Q: The target is a helix-turn-helix domain-containing protein from Streptomyces, and the binder is a nanobody.

Target sequence: MSGGEERGDDMIEALNAAMSGVQDSDLPAPADRARIRKASGLNQDAFGKILKVSRLSISMWEQGKTEPSGHNRQEYIKALRHIADVRGIPWTLTDH

Starting design: EVQLVESGGGLVRAGGSLRLSCAASLRTFWIFIRRVGWFRQDPGKEREFVAAILASNGRTSYPDSVKGRFTISKDNARNAVYLQMNNLKPEDTAVYYCAVDSLFSSLGDQYAYWGQGTQVTVSS

This is the structural model for those sequences.
Amino acid sequence: MSGGEERGDDMIEALNAAMSGVQDSDLPAPADRARIRKASGLNQDAFGKILKVSRLSISMWEQGKTEPSGHNRQEYIKALRHIADVRGIPWTLTDH
Amino acid sequence: EVQLVESGGGLVRAGGSLRLSCAASLRTFWIFIRRVGWFRQDPGKEREFVAAILASNGRTSYPDSVKGRFTISKDNARNAVYLQMNNLKPEDTAVYYCAVDSLFSSLGDQYAYWGQGTQVTVSS
């Protein structure tokens, strides 16, 4: 147990989210990543500067050719979720 | 890199007013801002907190040295933050900086983005 973890509710909440949906707290599909970024008004270069990654990294993630890992993944999810929440944009598109 | 740009500084007589502006080079960067602050620094002195505004609810904070004379405000439509400085005194002379605390700031580093500063000089 880490000495700073006093919020068991946070752990339970994360587990419940993971068990209730396949993409609730994880990355959306590559096309949805691009759609959400575009809704922010940021191009790939600008978005990369904010996340401290290269434009190429953003491009590759949006094409599904690579996946972010570690800290970069956490920050990327946080940014996309924030954009979606502030702009009222669906995390995934219903497509049929 | 995202840049902050201050403007509106200059020379003014004691008792006068100035309005400083802070804008970001990427207008949509403001979507990630949690807090905007103004700071000032004279040569050879420590940087002093002047004002802050929370993006979420517009709550403001000021030290006693400027309370009642300075007002920070945010214009969401223009993606800009202002510092209205009234009843200026010679001791307000300093370089004024805007700084932002963003969603991506690390713990212990509350203001990761800083402008280059604008000079305010108050003559007696």
């Amino acid at each position: 147990m880490s000495g700073g973890e006093e919020r068991g509710d946070d752990m339970i909440e994360a587990l419940n989210a993971a068990m209730s949906g396949v993409q609730d707290s994880d990355l959306p599909a590559p096309a949805d990543r691009a759609r959400i970024r575009k809704a922010s008004g940021l191009n790939q270069d600008a978005f990369g500067k904010i996340l401290k990654v290269s434009r190429l990294s953003i491009s590759m993630w949006e094409q599904g050719k690579t996946e972010p890992s570690g800290h970069n993944r956490q920050e990327y999810i946080k940014a996309l979720r924030h954009i979606a929440d502030v702009r009222g944009i669906p995390w995934t598109l219903t497509d049929h | 890199e995202v840049q902050l740009v201050e403007s509106g500084g200059g020379l003014v007589r004691a008792g006068g007013s100035l309005r400083l502006s802070c804008a970001a080079s990427l207008r949509t960067f403001w979507i990630f801002i949690r807090r905007v602050g103004w700071f000032r620094q004279d040569p050879g002195k420590e940087r002093e907190f002047v004002a802050a505004i929370l993006a979420s609810n517009g709550r403001t904070s000021y030290p006693d040295s400027v309370k009642g004379r300075f007002t920070i405000s945010k214009d969401n439509a223009r993606n800009a933050v202002y510092l209205q400085m009234n009843n200026l005194k010679p001791e307000d002379t300093a370089v004024y900086y805007c700084a932002v605390d963003s969603l991506f700031s690390s713990l212990g580093d509350q203001y990761a983005y800083w402008g280059q500063g604008t000079q305010v000089t108050v003559s007696s």

How does this design sit on the target?

A: The predictions give it no reliable placement. Every structure here is computed, and every verdict on binding comes from a predicted interface, not a measurement. Residues are numbered sequentially along each chain, not by an antibody scheme. Each step makes a replacement in the incumbent, the best design so far, and is compared with it.

Q: Does F32→L weaken or strengthen binding to the target?

A: It weakens predicted binding, so the starting design stays. The replacement trades an aromatic ring in the binder's CDR1 loop for a smaller, branched side chain. Neither version has a trustworthy pose, so contacts cannot explain the loss.

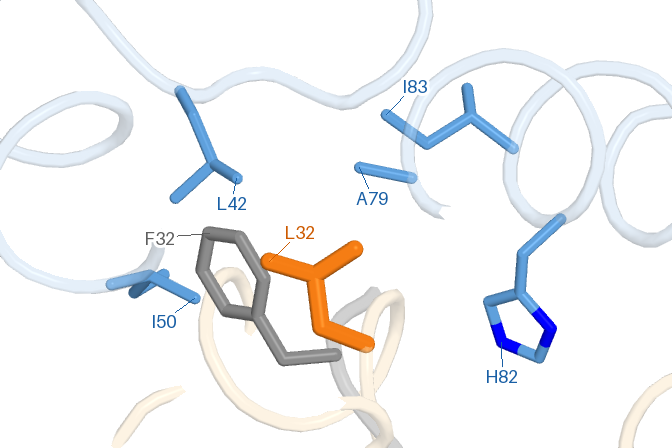
F32→L near target L42, I50, A79, H82 and I83, with the old binder laid onto the new pose, the old side chain gray, the new one orange and target residues blue. Each close-up shows one of several predicted models, with close polar atoms joined by dashes; some don't hold up in repeat predictions, and the text doesn't count them.

Q: Would T28→G hurt the binder's grip?

A: No, the modelled grip improves greatly, and this variant becomes the incumbent. The binder now takes a definite position, although G28, in CDR1, only grazes target L42. Glycine has no side chain and allows unusual backbone angles, so it may remove an obstruction or let the loop bend to seat its neighbors.

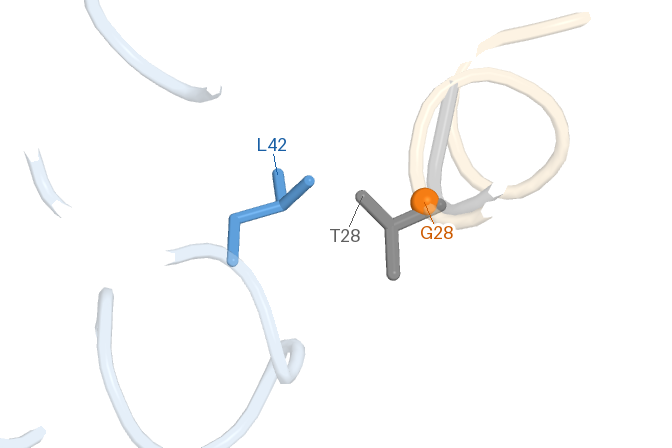
T28→G beside target L42, with the old binder laid onto the new pose.

Q: Does R34→W strengthen or weaken the complex?

A: It weakens the predicted complex, and R34 stays. This CDR1 arginine rests against target I12, whereas tryptophan lies against target M11 and L15. The binder moves, bringing its F104 against target E75. The bulky ring may win its new contacts at the cost of a poorer overall fit.

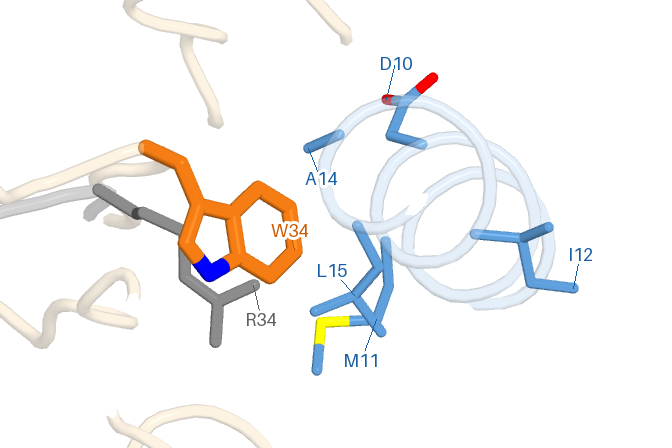
R34→W with target D10, M11, I12, A14 and L15.

Q: Should I expect Y113→R to leave binding intact, or change it?

A: Expect a change for the worse, so it is dropped. Y113, in CDR3, only brushes target I50 and K52. Arginine puts a positive charge near that lysine, the pose shifts, and binder F29 loses its packing against target I50. Repulsion between the like charges is a plausible cause.

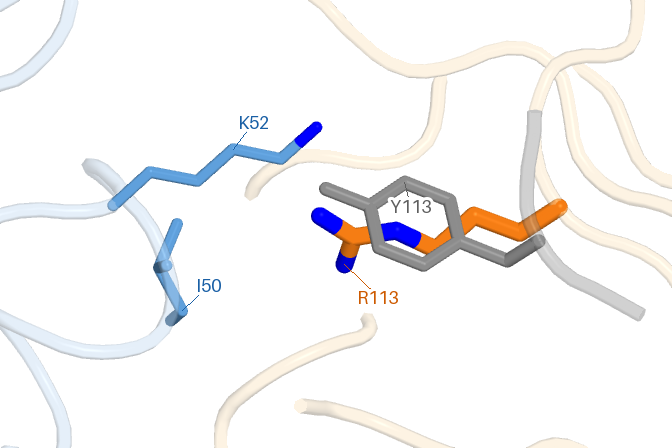
Y113→R beside target I50 and K52.

Q: Does R59→D improve complementarity at the interface?

A: No, predicted binding is about the same, and the incumbent stands. The pose moves, but neither side chain at this CDR2 position keeps in contact with the target, which probably explains why reversing the charge matters so little.

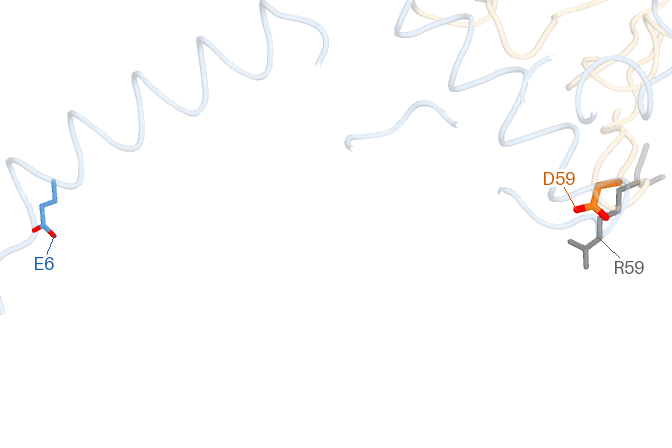
R59→D shown with target E6.

Q: Does Q110→H weaken or strengthen binding?

A: Neither; it is predicted to hold about steady, and Q110 stays. Despite a change in pose, histidine finds no lasting partner on the target from this CDR3 position, and glutamine has none either.

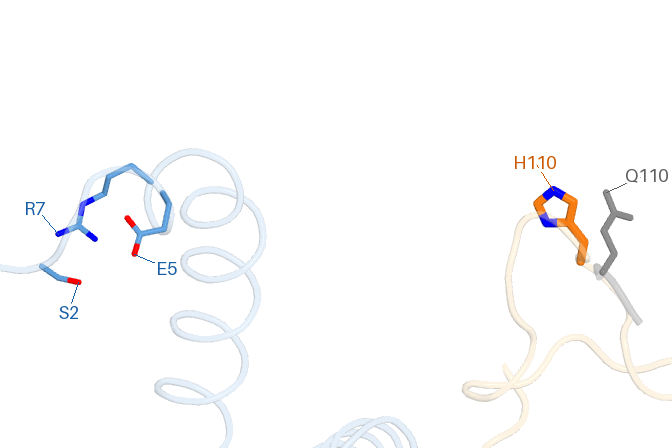
Q110→H shown with target S2, E5 and R7.

Q: Would the R34→F variant hurt the binder's grip?

A: Yes, computed binding is far weaker, and the variant is discarded. With arginine's packing against target I12 gone, the binder has no dependable placement. Both aromatic replacements do worse here, suggesting that arginine's flexibility or charge supplies something a ring does not.

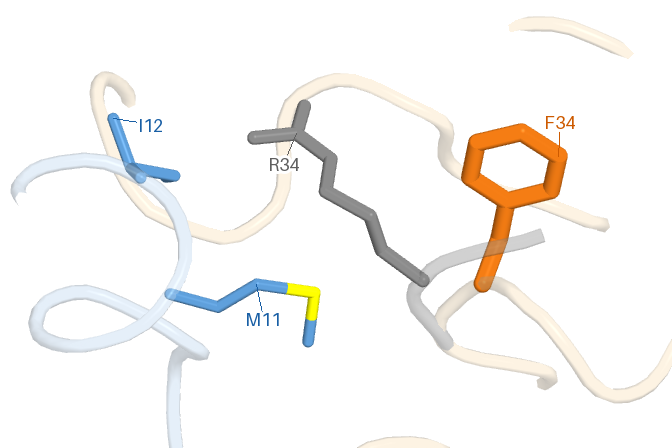
R34→F near target M11 and I12, with the variant laid onto the earlier design's pose.

Q: Does F32→T strengthen or weaken the complex?

A: It greatly weakens the modelled complex, so F32 remains. In the incumbent, this ring nestles among target L42, I50, A79, H82 and I83, a mostly hydrophobic patch formed largely by helices. With threonine, no convincing pose emerges. A small polar side chain probably cannot fill the space that anchors CDR1.

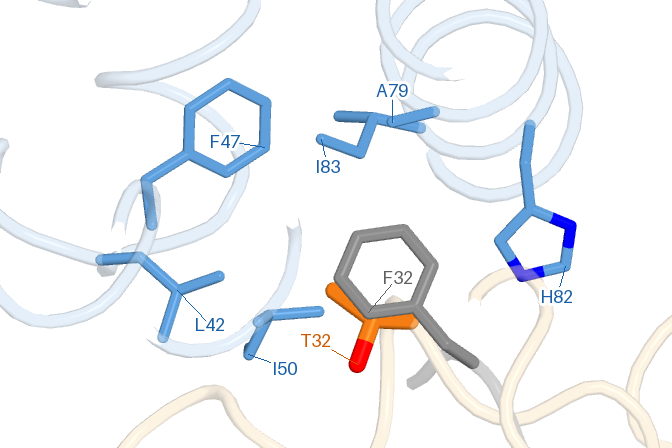
F32→T among target L42, F47, I50, A79, H82 and I83.

Q: Should I expect Y111→W to leave binding intact, or change it?

A: Expect it to stay essentially intact, with no change of incumbent. The binder shifts, but neither aromatic residue at this CDR3 position holds a contact with the target, so the larger ring apparently has nothing to add.

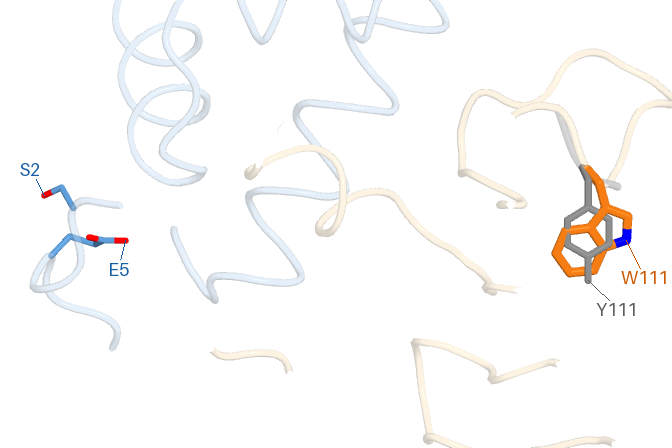
Y111→W shown with target S2 and E5.

Q: Does F104→I improve complementarity at the interface?

A: No, predicted binding worsens, and F104 is kept. This CDR3 phenylalanine lies against target I50, L51 and A79. Isoleucine keeps I50 and A79 but misses L51, and as the pose adjusts, binder L26 comes away from target I50. Both side chains are hydrophobic, so reach and shape seem to make the difference.

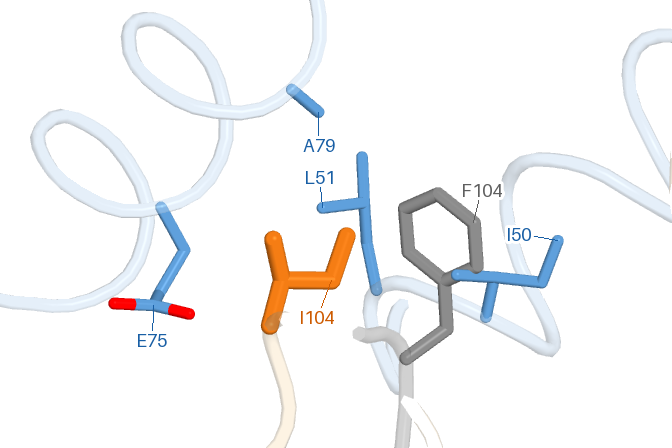
F104→I near target I50, L51, E75 and A79, with the old binder laid onto the new pose.

Q: Does G28→D weaken or strengthen binding?

A: It sharply weakens predicted binding, so glycine stays. G28 lightly touches target L42, while the aspartate variant cannot be placed with confidence. Threonine also leaves the binder unplaced, so the trouble may lie in having a side chain here, more than in its charge.

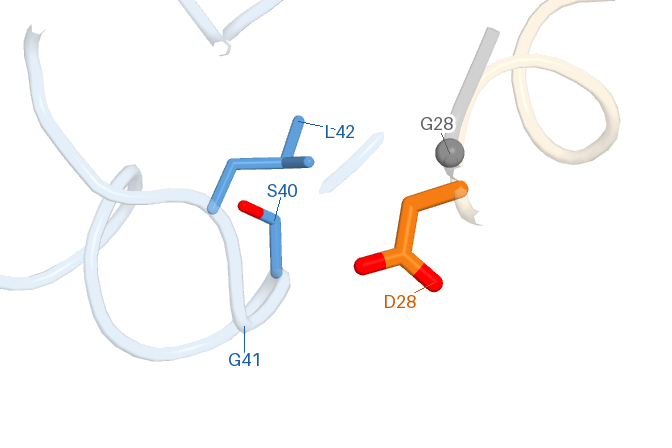
G28→D beside target S40, G41 and L42.

Q: Would Q110→S hurt the binder's grip?

A: No, modelled binding holds roughly level, and the incumbent is unchanged. Serine, like glutamine, has no persistent target contact here. The pose shifts and binder L26 parts from target A46, with little apparent cost.

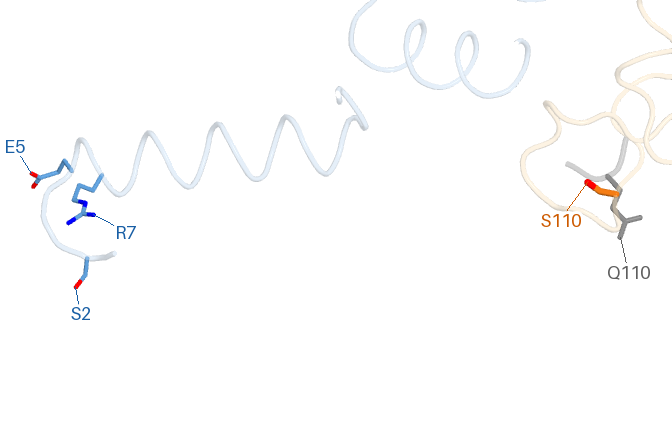
Q110→S shown with target S2, E5 and R7.

Q: Does G28→W strengthen or weaken the complex?

A: The predicted complex is much weaker, and the replacement is dropped. Where glycine just skims target L42, tryptophan leaves the binder without a credible pose. Polar, charged and aromatic residues all fare badly here, which supports the inference that the loop needs glycine's small size or backbone freedom.

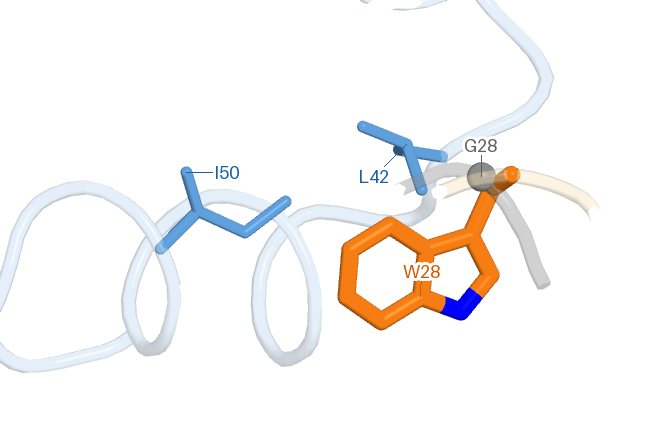
G28→W near target L42 and I50.

Q: Should I expect F29→W to leave binding intact, or change it?

A: Expect it to remain about intact, so F29 stays. Either ring at this CDR1 position leans on target I50, though the pose differs somewhat. Phenylalanine seems to offer all the surface this contact can use.

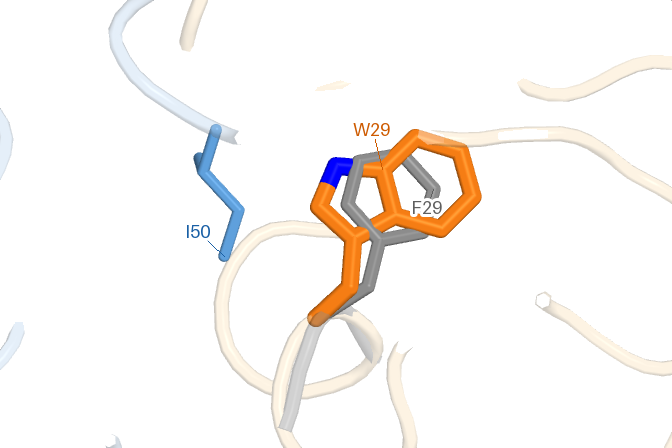
F29→W beside target I50.

Q: Does L103→I improve complementarity at the interface?

A: Yes, predicted binding improves, and I103 joins G28 in the new incumbent. Both leucine and isoleucine at this CDR3 position rest against target K78 and H82, but the binder shifts and its I31 now meets target S40. Isoleucine branches closer to the backbone, which may seat the loop better, though the contacts do not settle the cause.

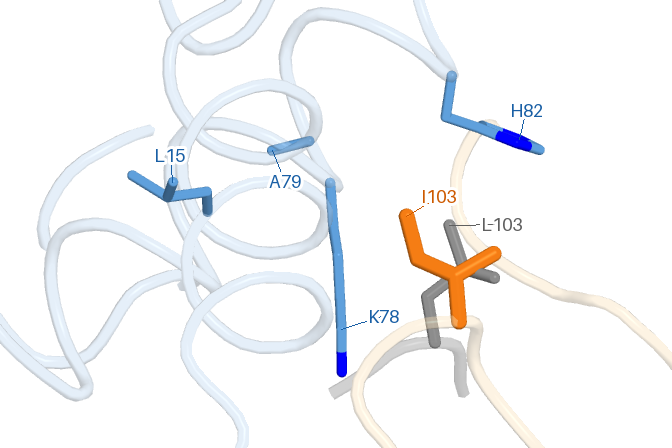
L103→I with target L15, K78, A79 and H82.

Q: Does L26→V weaken or strengthen binding?

A: It strengthens computed binding and is carried forward. In CDR1, L26 lies against target A46 and I50; valine keeps both and adds target K49. In the adjusted pose, binder V2 reaches target I50 and binder F104 meets target E75, while binder I31 leaves target S40. The shorter side chain may let the binder settle closer to the target helix.

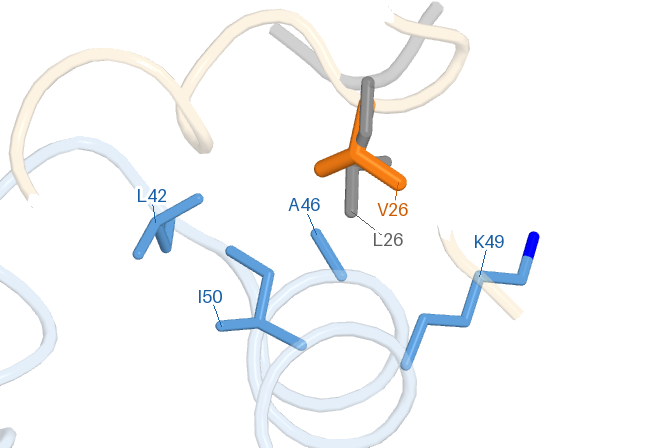
L26→V near target L42, A46, K49 and I50.

Q: Would the A112→D variant hurt the binder's grip?

A: No, it is predicted to improve the grip, and it becomes the incumbent. Neither residue at this CDR3 position has a stable target contact, and binder F104 loses its contact with target E75. The contacts do not explain the gain.

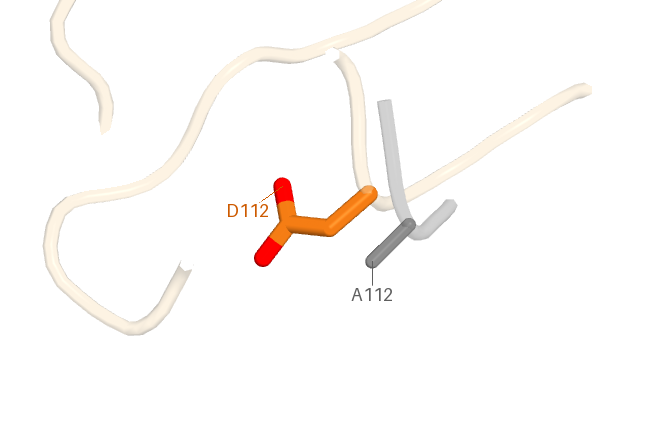
A112→D, with no target residue close enough to be drawn.

Q: Does F104→V strengthen or weaken the complex?

A: It severely weakens the predicted complex, so the incumbent stands. Phenylalanine spans target I50, L51 and A79, but valine reaches only A79. Isoleucine, in an earlier incumbent, loses less contact and suffers less, suggesting that this position needs enough bulk to bridge the patch.

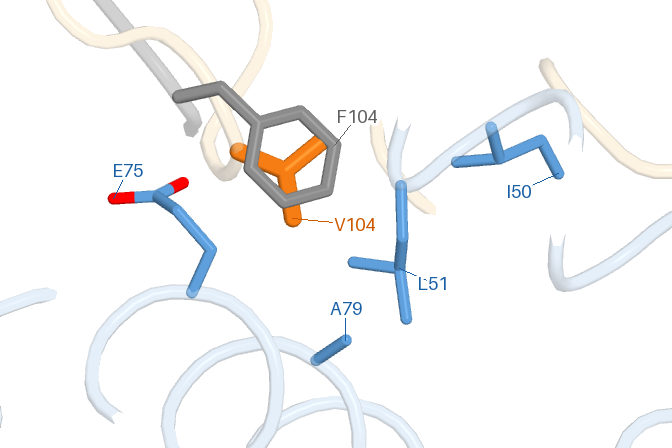
F104→V near target I50, L51, E75 and A79, with the old binder laid onto the new pose.

Q: Which design is best overall?

A: The one carrying L26→V/T28→G/L103→I/A112→D. Its predicted binding is far better than the starting design's, and its interface is modelled with confidence.

Final design: EVQLVESGGGLVRAGGSLRLSCAASVRGFWIFIRRVGWFRQDPGKEREFVAAILASNGRTSYPDSVKGRFTISKDNARNAVYLQMNNLKPEDTAVYYCAVDSIFSSLGDQYDYWGQGTQVTVSS

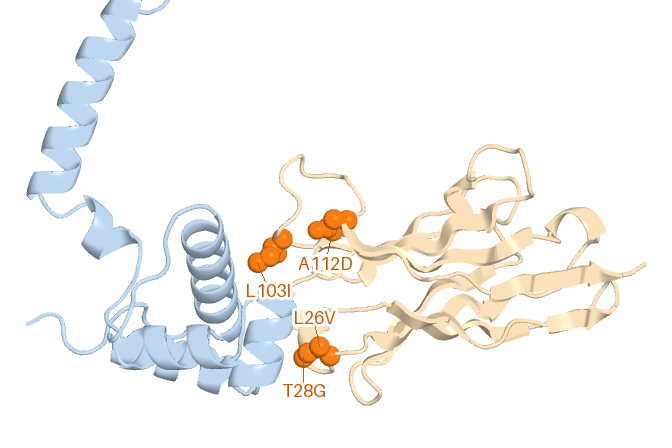
The whole final complex, with the target pale blue, the binder pale orange and the side chains that differ from the start as orange spheres.

Q: What does this target want from a binder?

A: The predictions favor hydrophobic packing across its helices, built around binder F32 and F104. F32 sits among target L42, F47, I50, A79, H82 and I83, while F104 bridges target I50, L51 and A79. Binder V2, V26 and F29 also gather around target I50, with valine preferred to leucine at 26 and either phenylalanine or tryptophan serving at 29. Binder I31 rests against target I83 and V86 and makes a backbone hydrogen bond to target H82. That histidine also supports binder position 103, where isoleucine does better than leucine.

Around this core, the predictions favor a binder with glycine at 28, arginine at 34 and, for reasons unclear, aspartate at 112. Binder positions 59, 110 and 111 tolerate the replacements tried but gain nothing from them. What the predictions disfavor is shrinking the binder's F32 or F104, adding a side chain at its position 28, putting an aromatic ring at 34, or placing a positive charge at 113, next to target K52.